The target was a YbaB/EbfC DNA-binding family protein from Allokutzneria.

Target sequence (residues unprefixed): MFEARIVEFEQLKRDIDEKLEQVQFMTAALASERFQAWSQKRNVQAVVNGNGELLDIIVAKGALRSAHPHLLGPEVVEAVSAARGLAGAENRRRLRNIVPTMVPDDEER

Starting antibody Fv (heavy chain H:, light chain L:, each numbered sequentially): VH: EVQLVESGGGLVQPGGSLRLSCAASGYTFSDNFINWVRQAPGKGLEWVGWIDTDEGSPTYAADFKRRFTFSLDTSKSTAYLQMNSLRAEDTAVYYCAKEENADSNYLKTIGVWGQGTLVTVSS VL: DIQMTQSPSSLSASVGDRVTITCSASQDISKYLNWYQQKPGKAPKVLIYFASRLQSGVPSRFSGSGSGTDFTLTISSLQPEDFATYYCQQMLTIYFTFGQGTKVEIK

Modelled complex:
């Protein structure tokens, strides 16, 4: 009775620790993955990893000699935001597989 | 209705030149890039390049960069493909096509195509 | 340039068959892969974008899958109007590339 509650608590703690370990592994795996996006004008490409860390900015050949080189800063922001959007979507998908945002219930859906 | 209509195709001798037109209607011409894509008889699609219809900045596939030139007349909502030093292997149906945003994530397709215009290079 | 290779070059199938077409990229293109359908004498039209997303108005029997270098277009139950040539196309770079096409003939 009292010992049964202790066992249940220890099992819950082990389950939480396993989920945490899976999340840590997911984060490490996503760090090695790459997500890319171009600005709409195609003057700038951003490269981020799966955790949204900026890894590279690529300026297209001839973009600095274009009609509007002062607009490259906004294009950088746009490309980074788009690349992070793609990475965030994948991060969210994997996290949902480990710790679903809702508890599945066969009788309650 | 969004429409693209190519014109200017025809028969031309090797070494000759030809200018194709792509008249666009039903949308704001400067909002979306125009692509040129060709298809030789019985063959697959070959991307020629695109042009930024706001700024007129072209990008070409490597095989076409020296012989083909894109330009615009924005007052007529029209894109042009100037072809020089034409060869028999340039015989194809030439399409112009408008890019479309597929959703808010800057994902794009080549979504609206003209009917194509036939260019025949033959002596 | 990124080379796109489709397989098979052509196939024949009966109405109701499941048809699978593959597309391989010469380098990792993530999911920046579109599928187009072209009927004889017509311009191409978009079926699938971003590897797996169905274009509005396209029947649900069409589906796409894959990421990286290997991609698949599937027609779950072939219909007579699906007689066409299918092209994959990468848009990861600003230099777009089409596959050579796969002709689907209905018996």
């Amino acid at each position: 009775m009292f010992e049964a509650r202790i066992v249940e608590f220890e099992q819950l703690k082990r389950d939480i620790d396993e989920k945490l370990e899976q999340v840590q592994f997911m984060t490490a795996a996503l760090a090695s993955e790459r997500f890319q996006a171009w600005s709409q004008k195609r003057n700038v490409q951003a490269v981020v990893n799966g955790n949204g860390e900026l890894l590279d900015i690529i300026v297209a050949k001839g973009a600095l000699r274009s009609a509007h080189p002062h607009l490259l800063g906004p294009e950088v922001v746009e490309a980074v935001s788009a690349a992070r959007g793609l990475a965030g979507a994948e991060n969210r998908r994997r996290l949902r597989n480990i710790v679903p945002t809702m508890v599945p219930d066969d009788e309650e859906r | 209705e969004v429409q693209l209509v190519e014109s200017g195709g025809g028969l031309v001798q090797p070494g000759g030149s030809l200018r194709l037109s792509c008249a666009a209607s039903g949308y704001t011409f400067s909002d979306n890039f125009i692509n040129w894509v060709r298809q030789a008889p019985g063959k697959g699609l070959e991307w020629v390049g695109w042009i930024d219809t706001d700024e007129g900045s072209p990008t070409y596939a490597a095989d076409f960069k020296r012989r083909f030139t894109f330009s615009l007349d924005t007052s007529k909502s029209t894109a042009y493909l100037q072809m020089n030093s034409l060869r028999a292997e340039d015989t194809a149906v030439y399409y112009c096509a408008k890019e479309e945003n597929a959703d808010s994530n800057y994902l794009k397709t080549i979504g609206v195509w003209g009917q194509g215009t036939l260019v025949t290079v033959s002596s | 340039d990124i080379q796109m290779t489709q397989s098979p070059s052509s196939l024949s199938a009966s109405v109701g068959d499941r048809v699978t077409i593959t597309c391989s990229a010469s380098q990792d293109i993530s999911k920046y892969l579109n599928w187009y359908q072209q009927k004889p004498g017509k311009a191409p039209k978009v079926l699938i974008y971003f590897a797996s997303r169905l274009q509005s108005g396209v029947p649900s029997r069409f589906s796409g899958s894959g990421s990286g270098t290997d991609f698949t277009l599937t027609i779950s139950s072939l219909q007579p109007e699906d007689f066409a040539t299918y092209y994959c196309q990468q848009m990861l770079t600003i230099y777009f590339t089409f596959g050579q096409g796969t002709k689907v003939e209905i018996k």

All structures and binding outcomes here were computed, and none was measured in an experiment.

## Step 1: L:L92S

With L:L92S, the binder was predicted to bind the target more avidly. In CDR-L3, L:L92 had rested against Q36 and made a backbone hydrogen bond to W38. Serine kept that bond and added one to Q36, suggesting that the glutamine preferred a small polar partner. This variant became the reference, the design on which further mutations were made and judged.

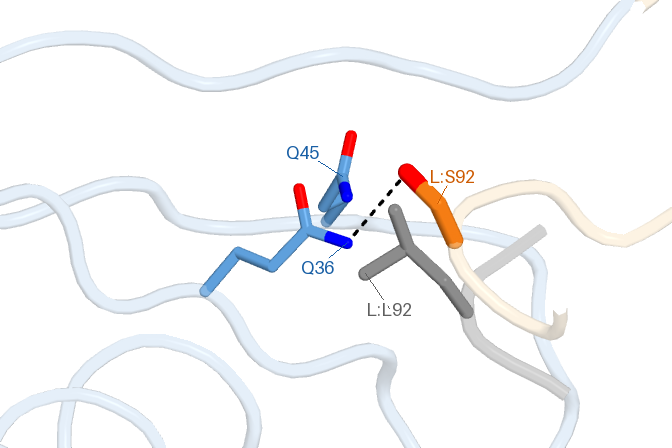
L:L92S near Q36 and Q45, with the old side chain gray, the new one orange and target residues blue. Dashes in these pictures mark polar contacts in a single prediction; the discussion ignores those that don't recur across predictions.

## Step 2: L:I94F

With L:I94F, the predicted affinity fell. Like isoleucine, phenylalanine lay against W38 and R42, and it also reached A60, while L:F96 came to touch W38. However, L:S92 lost its backbone hydrogen bond to W38. The larger ring may have shifted CDR-L3, and the mutation was dropped.

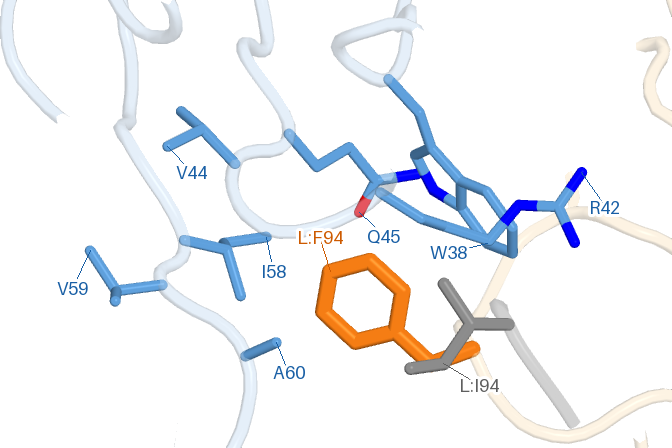
L:I94F near W38, R42 and A60.

## Step 3: H:E55D/H:Y106G/L:Y32N/L:I94K

This variant was modelled as a far weaker binder than the reference and was discarded. No reliable complex emerged, so only the old contacts offered clues. H:E55 had merely grazed K41, but H:Y106 had lain against Q40, E78 and A82, L:Y32 against Q36, and L:I94 against W38 and R42. Removing rings and placing a positive charge near R42 could each have contributed.

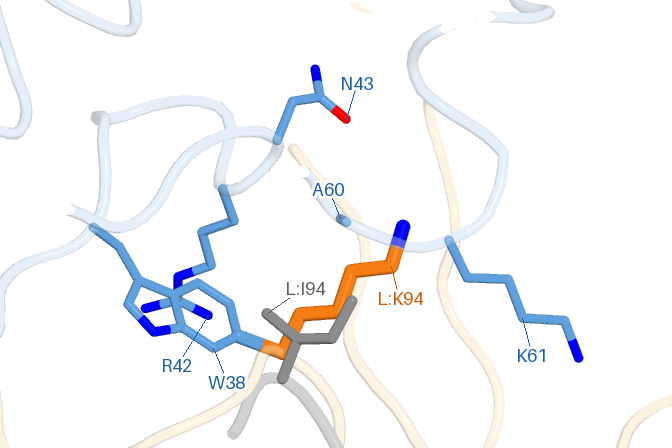
L:I94K near W38, R42, A60 and K61.

## Step 4: H:D54N/L:S30F/L:Y32F/L:I94V

With these mutations, the binder was expected to bind much less avidly, and its position became uncertain. H:D54N removed the charge that had paired with K41. L:S30F and L:Y32F removed hydroxyls from residues hydrogen-bonded to the backbone of R34 and Q36, while L:I94V shortened the side chain beside W38. The effects could not be separated, and none of the mutations was kept.

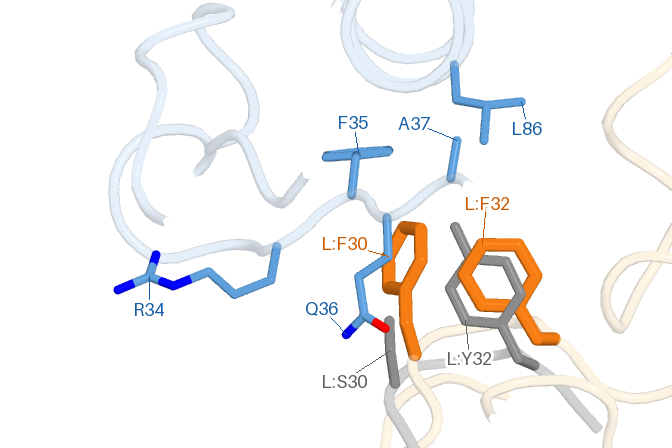
L:Y32F and L:S30F near R34, F35 and Q36.

## Step 5: H:F33W/H:E55R/L:Y32R/L:T93K

With this combination, the computed affinity fell steeply, leaving no dependable model of the complex. H:F33W enlarged the ring against R42, and H:E55R placed a positive charge near K41. Further positive charges replaced L:Y32, a partner of Q36, and L:T93, which had only brushed W38. Crowding or repulsion was plausible, and the reference stood.

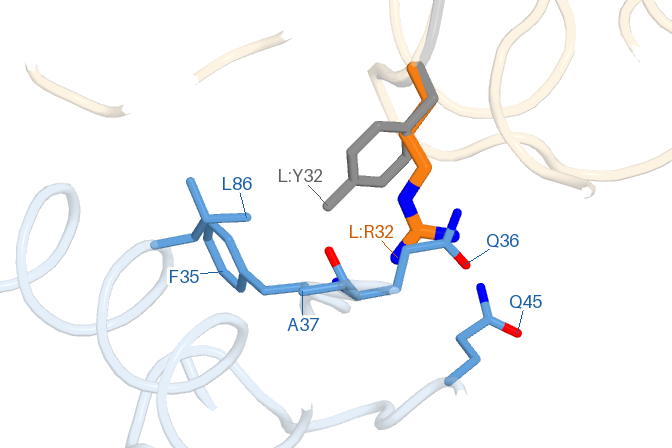
L:Y32R near F35, Q36 and Q45, with the variant overlaid on the earlier pose.

## Step 6: H:K108H

The H:K108H variant was about equal to the reference in predicted binding. In CDR-H3, lysine had made glancing contact with Q40 and R42. Histidine hydrogen-bonded to R42, and L:S92 gained a backbone bond to Q45. New hydrogen bonds often just replace bonds to water, which may explain the lack of benefit. Lysine was retained.

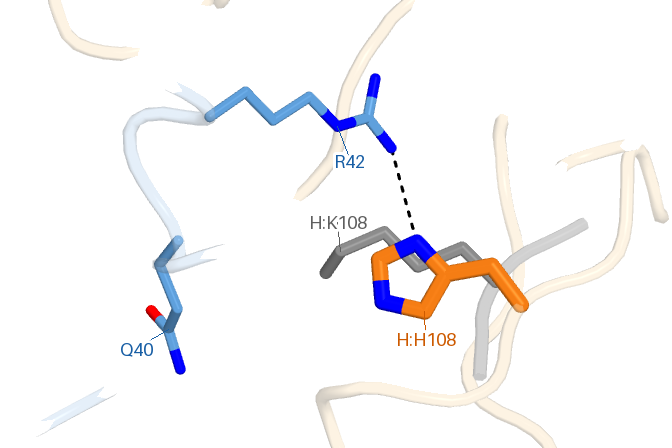
H:K108H near Q40 and R42.

## Step 7: H:F33Y/H:D52E/H:E99D/H:N105D

With this set, the binder was predicted to bind far less avidly and could not be placed with confidence. H:D52 and H:E99 had formed salt bridges with K41 and R42, respectively. Their replacements kept the charge but changed its reach, which may have spoiled the pairing. The added hydroxyl at H:33, beside R42, or the new charge at H:105, previously without a lasting contact, could also have mattered. The set was rejected.

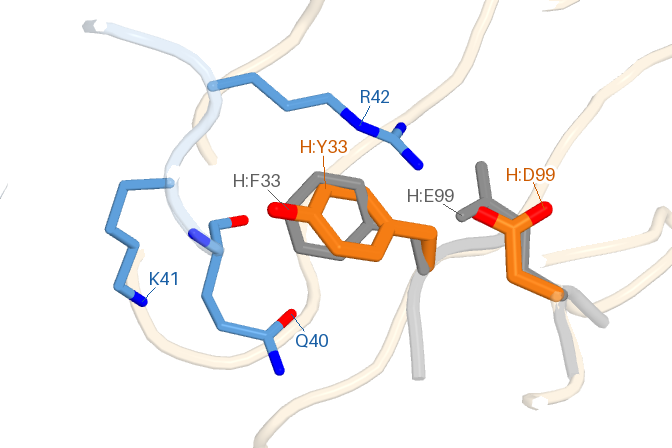
H:F33Y and H:E99D near Q40, K41 and R42, with the variant overlaid on the earlier pose.

## Step 8: H:F33W/H:D54E/H:L107N/L:S92F

With these mutations, the predicted affinity dropped sharply, and no trustworthy binding mode remained. The residues facing R42 and K41 grew larger, a polar amide replaced H:L107 against the hydrophobic L86, and a bulky ring replaced the serine bonded to Q36. Any of these could have disturbed the fit, and all were discarded.

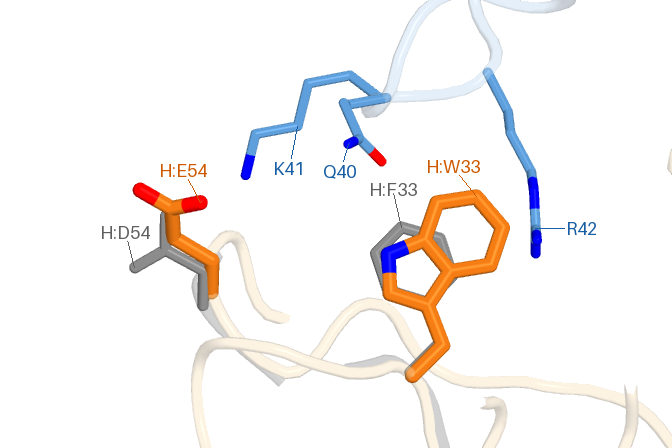
H:F33W and H:D54E near Q40, K41 and R42, with the variant overlaid on the earlier pose.

## Step 9: H:E55D

The H:E55D variant was computed to bind much like the reference. In CDR-H2, aspartate formed a salt bridge with K41, which glutamate had only skimmed, while H:Y106 lost contact with Q40. Since H:D52 and H:D54 already paired with K41, another acid perhaps added little. The mutation was not kept, but it now seemed an unlikely cause of the loss in step 3.

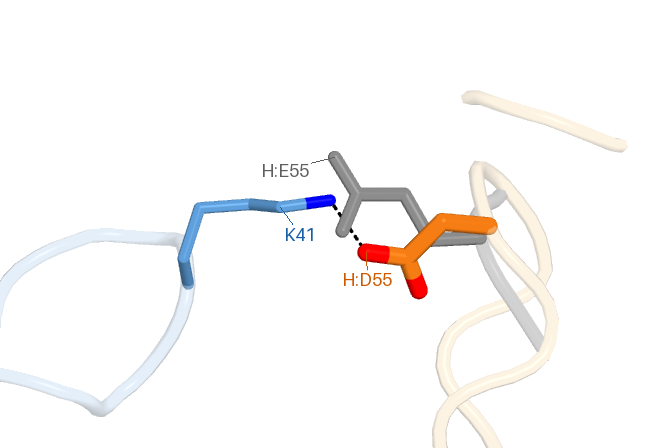
H:E55D near K41.

## Step 10: H:N105Y

With H:N105Y, the binder was expected to bind more avidly. Asparagine at this CDR-H3 position had made no lasting contact. Tyrosine lay against Q40, E78 and A82 and hydrogen-bonded to the backbone of E78, while neighboring H:Y106 gave up Q40 and reached L86. A large ring with a polar tip probably suited this mixed surface. The variant became the reference.

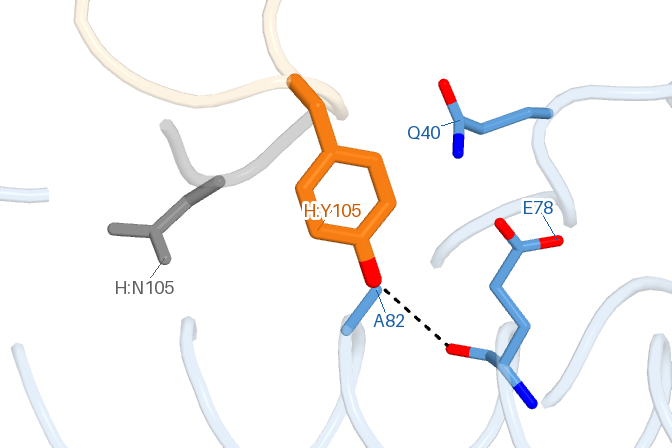
H:N105Y near Q40, E78 and A82, with the old binder overlaid on the new pose.

## Step 11: H:S104K/L:K31Y/L:Y32Q/L:I94L

With this combination, the predicted affinity rose. In CDR-L1, L:K31 had scarcely reached E90, whereas tyrosine lay against F35 and hydrogen-bonded to E33 and R94. L:Q32 and L:L94 preserved their predecessors' contacts, and H:K104 just brushed R109.

Elsewhere, H:L107 met L86, and L:S30 engaged Q36 and the backbone of R34. Contacts of H:F33 with K41 and H:Y105 with A82 were lost, as was a backbone bond from L:S92 to Q36. The new tyrosine offered a plausible explanation, but no mutation was tested alone here. All four were carried into the new reference.

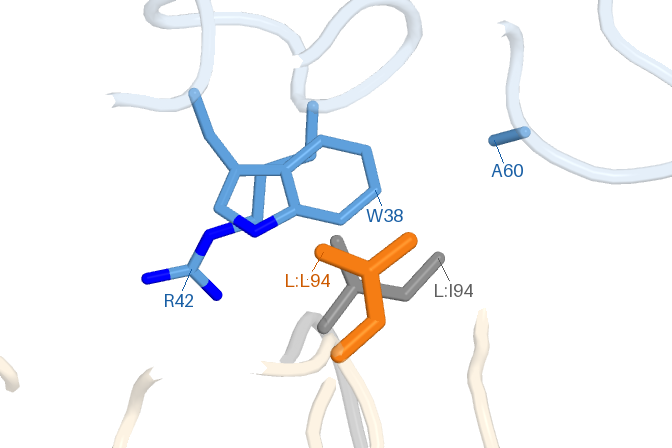
L:I94L near W38, R42 and A60.

## Step 12: H:F33L

The H:F33L variant was predicted to be a far weaker binder than the reference, with no convincing placement on the target. In CDR-H1, phenylalanine had lain against R42. An aromatic face can attract arginine's charged group, which leucine cannot do. Tryptophan and tyrosine had appeared only in combinations that fared badly, so the exact ring might also have mattered. Phenylalanine stayed.

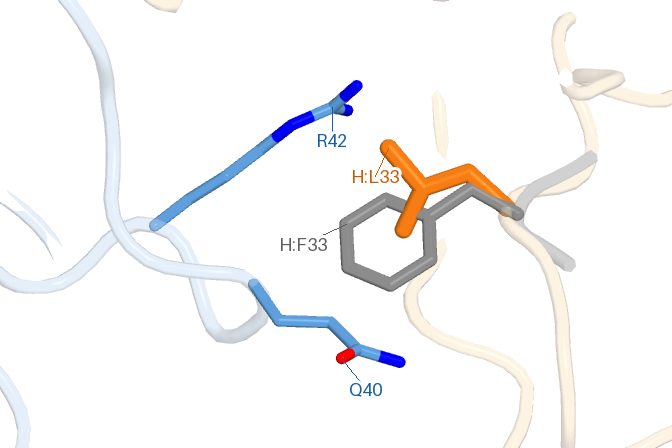
H:F33L near Q40 and R42, with the variant overlaid on the earlier pose.

## Step 13: H:E55R/H:K104S/L:Y31N/L:F96I

With these mutations, the binder was modelled as binding much less avidly. H:E55 had by now formed a salt bridge with K41. Arginine instead brought a like charge close to it, although it also touched H68 and paired with E75. L:N31 lost all the tyrosine's contacts, H:S104 and L:I96 lost faint ones, and L:S30 and L:Q32 no longer rested against Q36. Repulsion and the loosened CDR-L1 were both suspects, and the set was dropped.

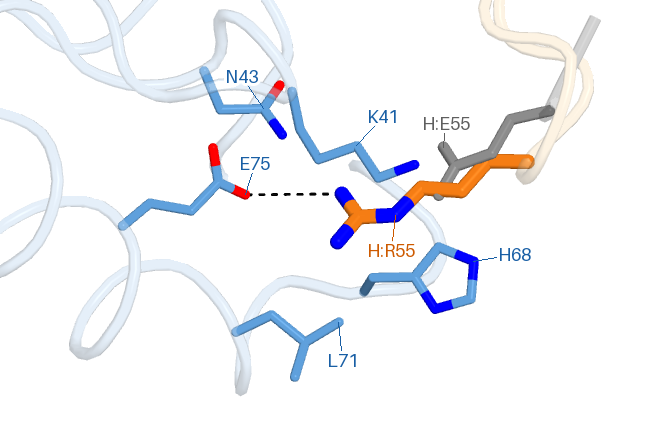
H:E55R near K41, H68 and E75.

## Step 14: L:S30N

With L:S30N, the computed affinity declined. Asparagine kept serine's hydrogen bond to the backbone of R34, but neither it nor L:Q32 lay against Q36. The H:E55 salt bridge with K41 and the L:S92 backbone bond to Q45 also disappeared. The larger side chain may have altered how the binder sat, so serine was retained.

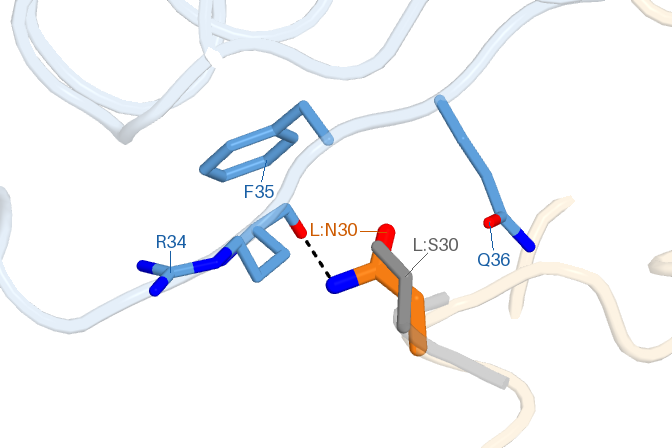
L:S30N near R34, F35 and Q36.

## Step 15: L:Y31D

The L:Y31D variant was a far weaker predicted binder than the reference. Aspartate made no stable contact, forfeiting the ring against F35 and the hydrogen bonds to E33 and R94. It was probably too short, and nearby E33 and E90 may have repelled it. Several distant contacts also slipped, and new ones with A89 and Q40 did not compensate. The mutation was rejected, and the result supported an important role for L:Y31.

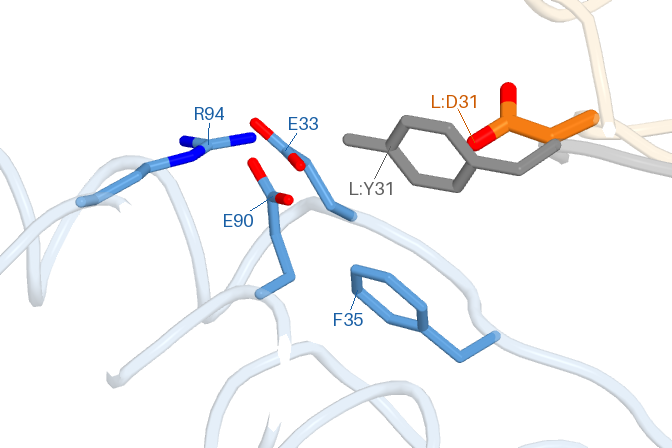
L:Y31D near E33, F35, E90 and R94.

## Step 16: H:D103G

With H:D103G, the binder was expected to bind about as before. Aspartate in CDR-H3 had rested against the terminal R109, whereas glycine only grazed E108. Meanwhile, H:K104 formed a salt bridge with E107 and H:Y105 regained A82. Contacts with the target's tail appeared interchangeable, and the reference was unchanged.

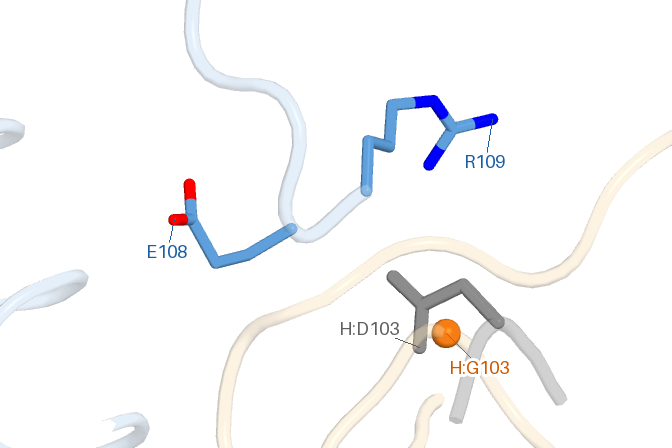
H:D103G near E108 and R109.

## Step 17: H:E99Q

With H:E99Q, the predicted affinity fell greatly, and the complex could no longer be modelled reliably. Glutamine nearly matched glutamate in shape but lacked the charge for the salt bridge with R42. That pairing therefore seemed central, and step 7 hinted that its reach mattered too. Glutamate was kept.

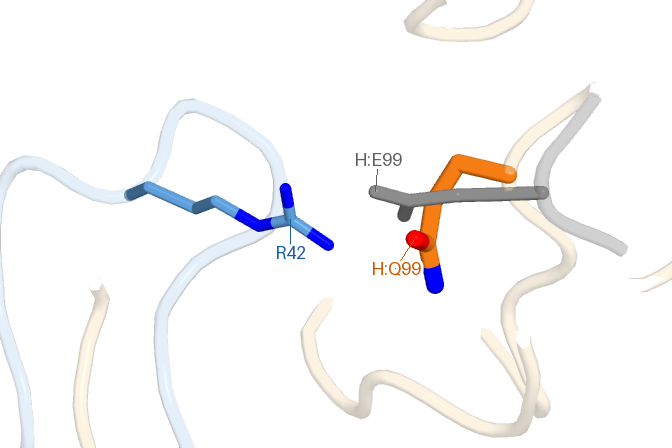
H:E99Q near R42, with the variant overlaid on the earlier pose.

## Step 18: H:D103L/L:S30N/L:Y31F/L:L94K

This variant was computed to be a weaker binder than the reference. L:F31 still lay against F35 but had no hydroxyl for E33 and R94. L:K94 left W38 and R42 for fleeting contact with A60 and K61, and H:L103 lost R109. L:N30 kept serine's contacts, though it had been unfavorable alone, and L:Q32 and L:S92 loosened their hold on Q36. The loss could not be assigned to one mutation, and the set was discarded.

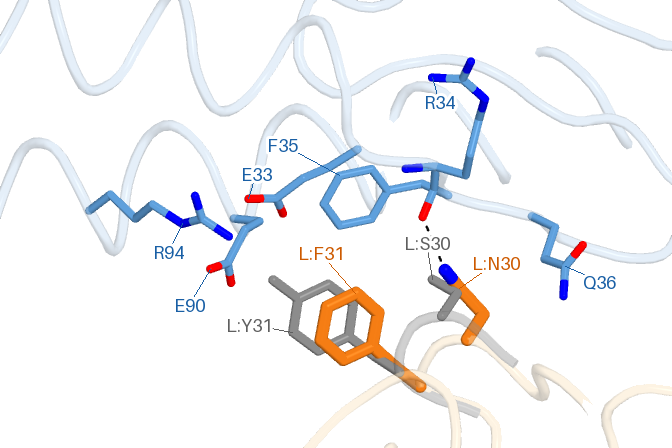
L:Y31F and L:S30N near E33, R34, F35, Q36 and R94.

## The resulting design

The best design was the reference from step 11, carrying H:S104K/H:N105Y/L:K31Y/L:Y32Q/L:L92S/L:I94L. Its interface was modelled with confidence, and its predicted binding far exceeded that of the starting design.

Final sequence: VH: EVQLVESGGGLVQPGGSLRLSCAASGYTFSDNFINWVRQAPGKGLEWVGWIDTDEGSPTYAADFKRRFTFSLDTSKSTAYLQMNSLRAEDTAVYYCAKEENADKYYLKTIGVWGQGTLVTVSS VL: DIQMTQSPSSLSASVGDRVTITCSASQDISYQLNWYQQKPGKAPKVLIYFASRLQSGVPSRFSGSGSGTDFTLTISSLQPEDFATYYCQQMSTLYFTFGQGTKVEIK

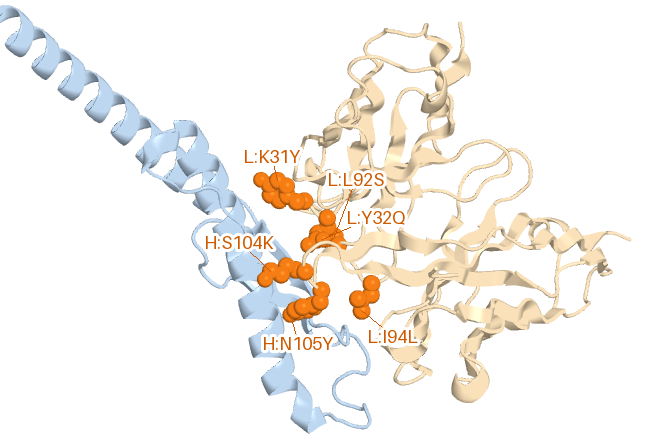
The whole final complex, with the target pale blue, the binder pale orange and side chains that differ from the start shown as orange spheres.

At the target's basic loop, the predictions favored the acids H:D52, H:D54 and H:E55 around K41, and the charge of H:E99 with the rings of H:F33 and H:W50 around R42. Removing either that charge or the H:F33 ring was very costly by itself.

Along the strand from R34 to W38, they favored small polar residues at L:30 and L:92, a backbone-bonding side chain at L:32, and leucine or isoleucine at L:94. At L:31 they favored tyrosine, which could cover F35 while bonding to E33 and R94. On the helix bearing A82 and L86, H:Y106, H:L107 and L:F50 supplied nonpolar surface. Tyrosine at H:105 helped when introduced, although it was not a main contact in the final model. H:103 and H:108 tolerated the changes tried there alone.

The predictions disfavored extra bulk at L:30 or L:94 and a short acid at L:31. On evidence from combined mutations only, they also argued against positive charges at H:55 or L:94, beside the target's own K41 and R42.